# Mutating a nanobody against a Thorarchaeota glutaredoxin domain protein

The target is a glutaredoxin domain-containing protein from a Thorarchaeota archaeon.

Target sequence: MPIGQPFQNLYQQRSSQILQPIRRENVAAVARTEIYTAPECPHSKALKEFLNENKIPYDEKCVLTSPETLGELKEVSGQMAVPVTVIEGEAFVGFDRRAQRRIKRKLGV

Starting nanobody, numbered sequentially rather than by an antibody scheme: DVQLQASGGGSVQAGGSLRLSCVASQNIDNDYIVGWYRQVPGSQRERVALILAELPFPAGSVEGRFTISRDNAKNSIYLQMNNLKPEDSAVYYCRAIESDDYWGQGTQVTVSS

Modelled complex:
């Protein structure tokens, strides 16, 4: 446990412990996919369908939620476009055929 | 600070058309998400359509009947509403989002049978 920490656990919450706590290794690794979407956007819907079909967990951020979320979109992608997929810090803009191939390669699917 | 003024509401019979306008007090460009929402008393505001950059995204319930557009040179956002139905009756609000979240004061649309 690091000294002077905030806590490991974010997580924490989350609350630690001697750990072989429940659960962590595979869940934490897989939860690294974030997507930025807008409602009624066909490519955002297609992206979600693709991730669900391949059983890739993701956190969805809707750009209408707040100005802060819209600001995040612009910061991670450099442009005003949806969807954006972020995997391990790398942003993939859109969901056309080229973006789909790049995302598939990044995810190993 | 952006102020939005919505207008163009009114009363119309079912099957009719109306065009809503929303004028911003400052330049709003493609860095803003813009849209129209509607609300019936006692319910939450419902999204009707939005534009992100240059692409419109109408809600499914109005797709094919309503068209959202923007004219950045006039700092204006529009909603063309065709084939109106009584269930479209509501107060319509325009919205613009960039570094802050701005709403118009609303314009009433009433569609009678």

Every structure and binding outcome here is computed, and none has been measured.

## 1. E98G

The nanobody's E98, in CDR3, forms a salt bridge with target K74. With E98G, predicted binding is much stronger, and this becomes the best design so far.

G98 only grazes target P67 and L70, but its neighbor I97 gains contact with target S66. Glycine may let the loop settle in a way that is worth more than the salt bridge.

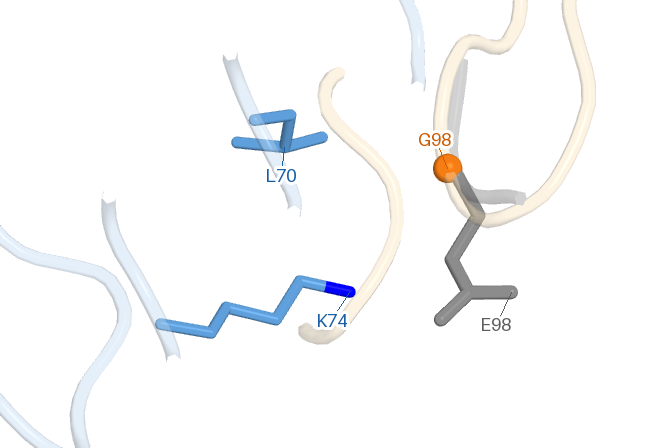
E98G beside target L70 and K74, with the old side chain gray, the new one orange and target residues blue. In every panel, a dashed line is a polar contact in that particular model; the text follows the consensus of the predictions, so the two can differ.

## 2. R95F+S99R+D101N

In CDR3, R95 hydrogen-bonds to the backbone of target L64, while S99 brushes target P67 and D101 rests against it. Predicted binding is much weaker, so the mutant is dropped.

No reliable pose emerges. Phenylalanine's side chain cannot donate a hydrogen bond, making R95F a suspect, but any of the mutations could be responsible.

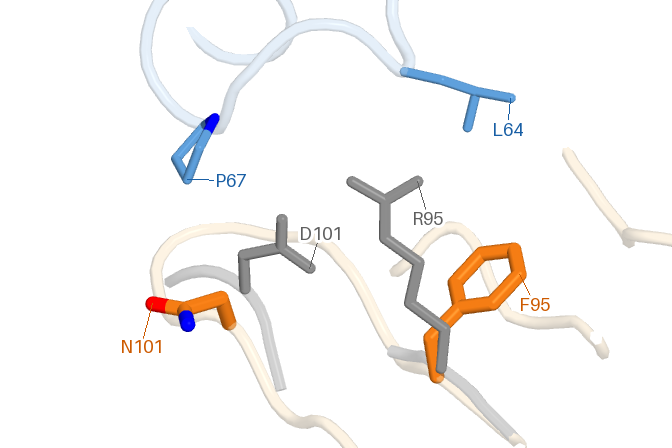
D101N and R95F laid onto the earlier pose, with target L64 and P67.

## 3. A53F+P58K+R95I

A53 and P58, in CDR2, lightly touch target M80 and E40, respectively, and R95 bonds to the target's L64 backbone. This combination makes predicted binding much weaker and is discarded.

The nanobody cannot be placed with confidence. Losing R95 is again a plausible cause, though the added bulk at 53 or charge at 58 could also matter.

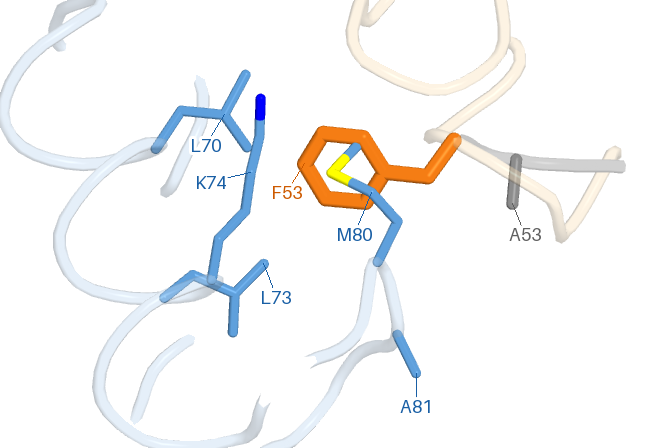
A53F laid onto the earlier pose, with target L70, L73, K74, M80 and A81.

## 4. F57Y

The ring of F57, in CDR2, lies against target E40, C41, P42 and V82. Predicted binding is about the same with tyrosine, so F57 stays.

Y57 keeps these contacts except the one with V82. The shared aromatic ring probably does the work, with the hydroxyl adding little.

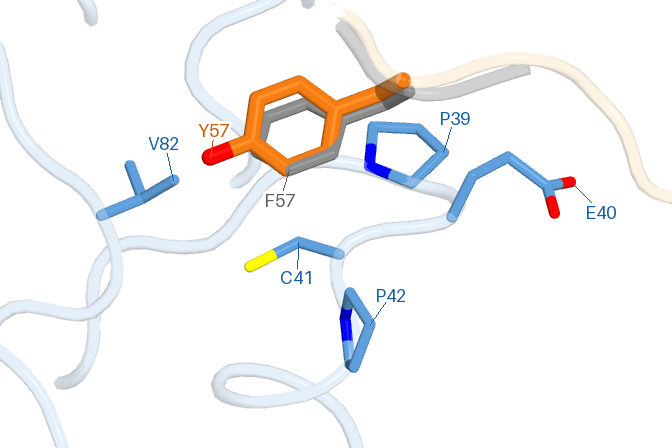
F57Y with target P39, E40, C41, P42 and V82.

## 5. P58V

P58 in CDR2 makes only glancing contact with target E40. Valine leaves predicted binding essentially unchanged and is not adopted.

V58 is just as peripheral, which suggests that the interface does not depend on proline's rigidity here.

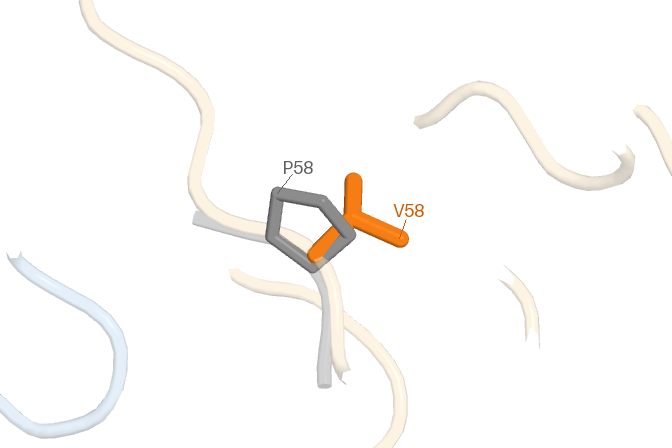
P58V, with no target residue near enough to be drawn.

## 6. D31N+I33H+S99M

In CDR1, D31 makes a backbone hydrogen bond with target K74, and I33 nestles against target V63, L64 and L70. S99 in CDR3 skims target P67. Predicted binding is much weaker, and the best design so far stands.

There is no dependable pose to inspect. Putting polar histidine against a hydrophobic patch is a likely cost, although this mutant does not isolate it.

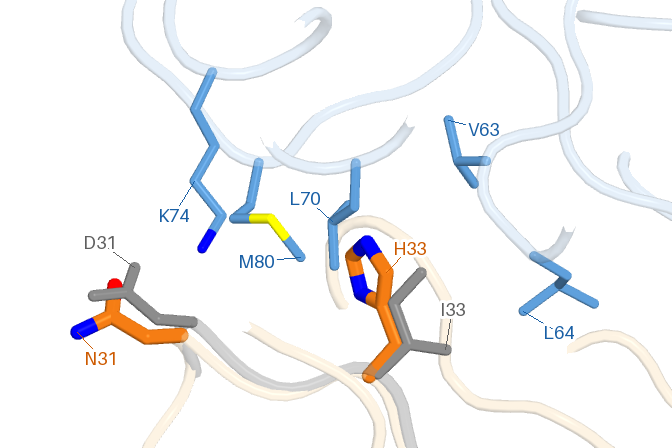
I33H and D31N laid onto the earlier pose, with target V63, L64, L70, K74 and M80.

## 7. D100G

D100 in CDR3 scarcely reaches target P67. Glycine here gives stronger predicted binding, so D100G is carried forward with E98G.

G100 has the same faint contact, so the contacts do not explain the gain. Extra loop flexibility or the removal of a negative charge might.

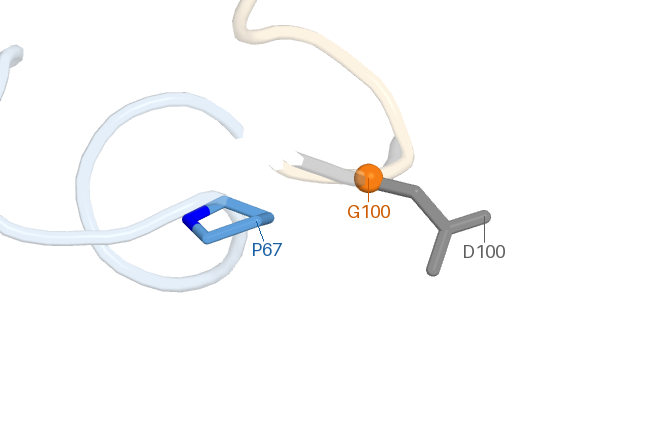
D100G with target P67.

## 8. F57R+A59M+I97M

In CDR2, F57 covers target E40, C41, P42 and V82, and A59 grazes target E40. In CDR3, I97 sits against target L64, S66 and P67. Predicted binding comes out much weaker, and none of the mutations is kept.

R57 finds no lasting contact. M59 meets target E40 and C41, and M97 adds target L70 to isoleucine's contacts. The nanobody's R47 and E54 also reach target L64 and A81, respectively. Losing the ring at 57 or crowding position 59 may outweigh these additions, but the effects cannot be separated.

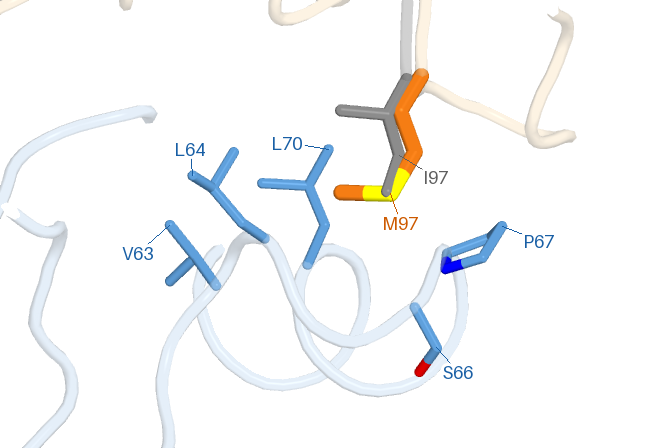
I97M with target V63, L64, S66, P67 and L70.

## 9. F57Y

This mutation recurs, now with D100G present, and F57 still contacts target E40, C41, P42 and V82. Predicted binding hardly moves, and phenylalanine is retained.

Y57 again loses only the V82 contact, supporting the idea that either ring suits this target loop.

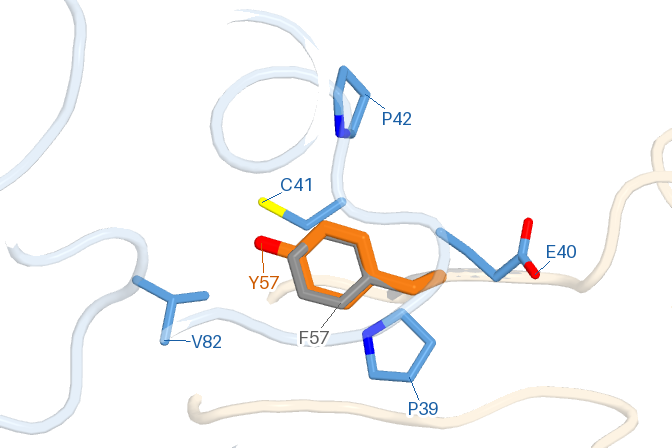
F57Y beside target P39, E40, C41, P42 and V82.

## 10. D31E+L52I+D101S

In the best design so far, D31 in CDR1 only brushes target L70, K74 and M80. L52 in CDR2 lies across target M80, A81 and V82, and D101 in CDR3 rests on target P67. Predicted binding is weaker, so the mutant is set aside.

E31 forms a salt bridge with target K74, S101 stays on target P67, and I33 gains target M80. However, I52 retains only M80, and I97 loses target S66 and P67. The lost packing may cost more than the salt bridge returns, though no single mutation can be blamed.

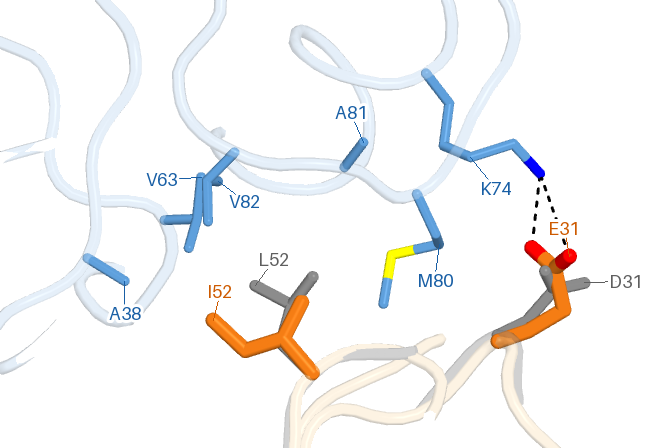
L52I and D31E with target A38, V63, K74, M80, A81 and V82.

## 11. L50V

L50 in CDR2 leans on target L64. The mutant shows no real change in predicted binding, and L50 remains.

V50 still reaches L64, while I97 loses target S66. A smaller hydrophobic side chain seems adequate here.

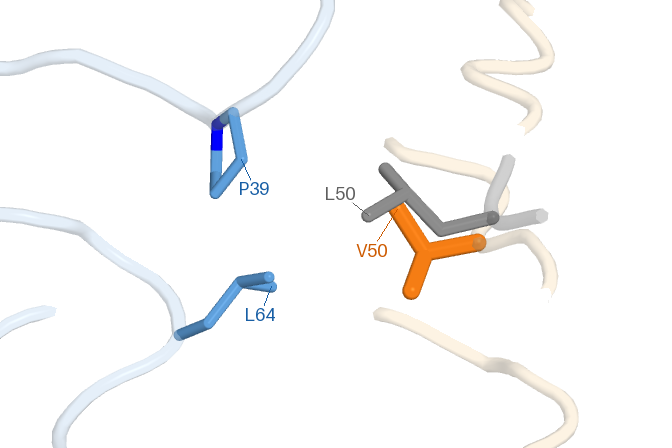
L50V with target P39 and L64.

## 12. A59Y

A59 in CDR2 has only marginal contact with target E40. With tyrosine, predicted binding is much weaker, so alanine stays.

Y59 presses against target P39, E40 and C41 and hydrogen-bonds to their backbone. But the pose shifts: L52 loses target M80 and V82, and F57 loses target E40. The large ring apparently makes its contacts by displacing more useful ones.

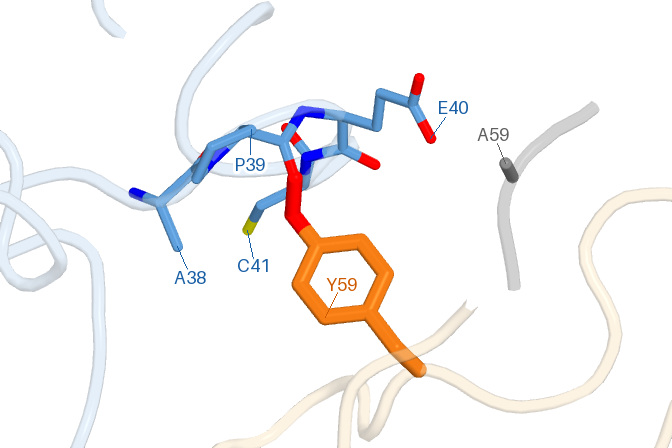
A59Y, with the old binder laid onto the new pose, beside target A38, P39, E40 and C41.

## 13. A53M

A53 in CDR2 just reaches target M80. Methionine makes predicted binding weaker and is not kept.

M53 makes fuller contact with M80, so the contacts alone do not explain the loss. Perhaps the loop accommodates a long side chain poorly.

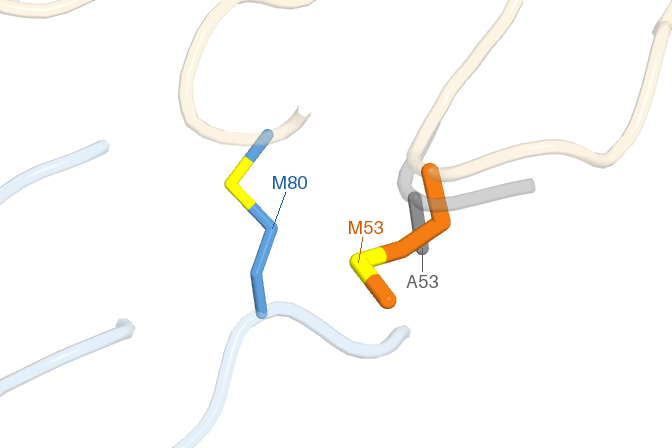
A53M with target M80.

## 14. L52Y

L52 in CDR2 spans target M80, A81 and V82. Predicted binding is much weaker for the tyrosine mutant, which is dropped.

No trustworthy pose is found. A bulky ring with a polar tip probably fits this hydrophobic spot badly.

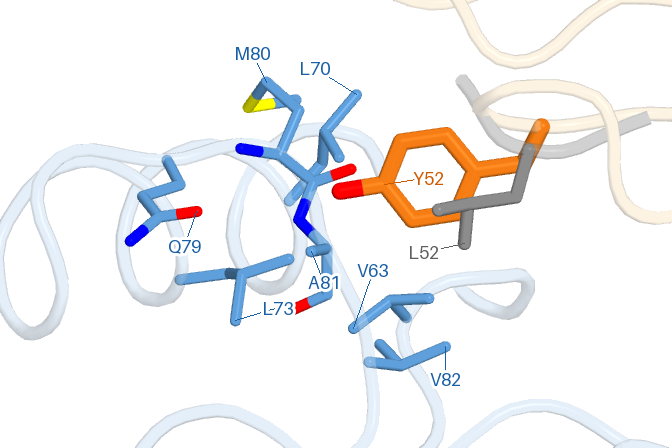
L52Y with target V63, L70, L73, Q79, M80, A81 and V82.

## 15. L52I+A53G+I97L

In CDR2, L52 contacts target M80, A81 and V82, and A53 grazes M80. In CDR3, I97 lies against target L64, S66 and P67. Together the mutations give stronger predicted binding, and all are carried forward.

I52 contacts only M80, G53 still grazes it, and L97 keeps isoleucine's partners. I33 also gains target M80. Mutant 10 shared L52I and that I33 contact, yet had weaker predicted binding. The preserved CDR3 packing or the extra room at 53 may make the difference, but neither is isolated.

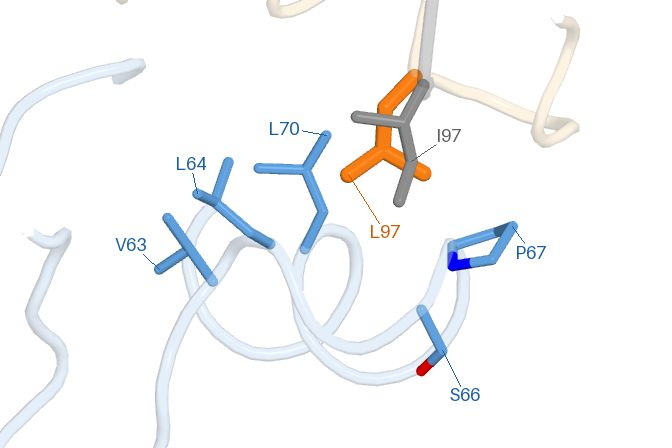
I97L with target V63, L64, S66, P67 and L70.

## 16. G53T

G53 in CDR2 sits at the edge of target M80. Predicted binding is weaker with threonine, so glycine stays.

T53 gains a hydrogen bond to the M80 backbone, which does not account for the loss. As with A53M, added bulk may disturb the loop's preferred shape.

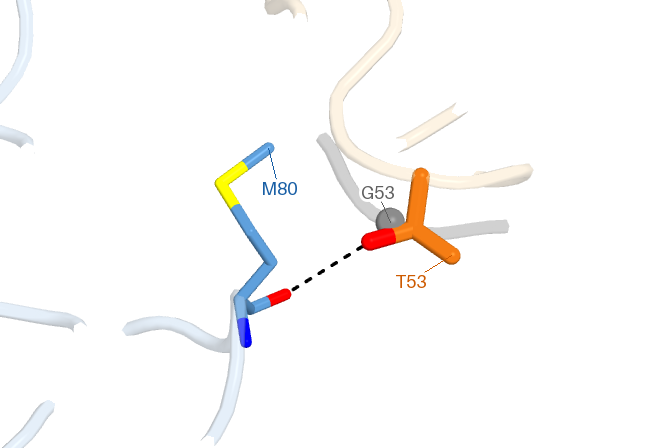
G53T with target M80.

## The final design and what the predictions favor

The overall best is mutant 15, which carries L52I+A53G+I97L+E98G+D100G. Its interface is modelled with confidence, and its predicted binding is much stronger than the starting nanobody's.

Final sequence: DVQLQASGGGSVQAGGSLRLSCVASQNIDNDYIVGWYRQVPGSQRERVALIIGELPFPAGSVEGRFTISRDNAKNSIYLQMNNLKPEDSAVYYCRALGSGDYWGQGTQVTVSS

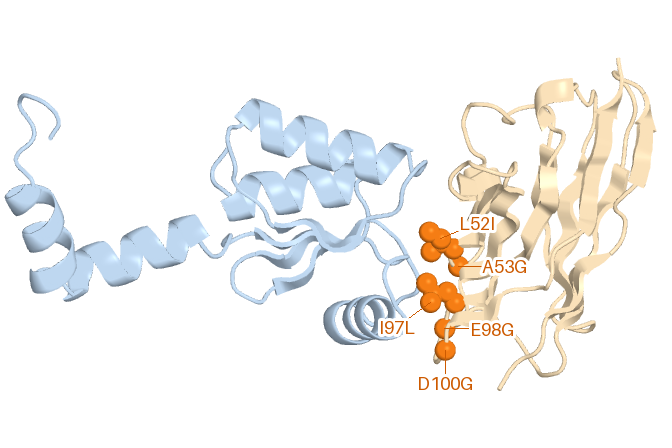
The final complex, with the target pale blue, the binder pale orange and side chains that differ from the start as orange spheres.

The predictions favor aliphatic side chains on the target's hydrophobic surface: binder I33 on V63, L64, L70 and M80; leucine or valine at 50 on L64; and leucine or isoleucine at both 52, on M80, and 97, on L64, S66 and P67. Binder position 57 suits phenylalanine or tyrosine over target E40, C41 and P42.

Polar contacts surround this core. Framework R47 forms a salt bridge with target E40, D31 makes a backbone hydrogen bond with target K74, and R95 bonds to the target's L64 backbone. None is tested alone, though both mutants lacking R95 have much weaker predicted binding.

The clearest predicted gains come from glycine at binder positions 98 and 100. The predictions also favor keeping 53 and 59 small, and avoiding tyrosine at 52 and, less certainly, polar residues at 33 or 57. They do not reward a new salt bridge or hydrogen bond that comes with a loss of existing packing.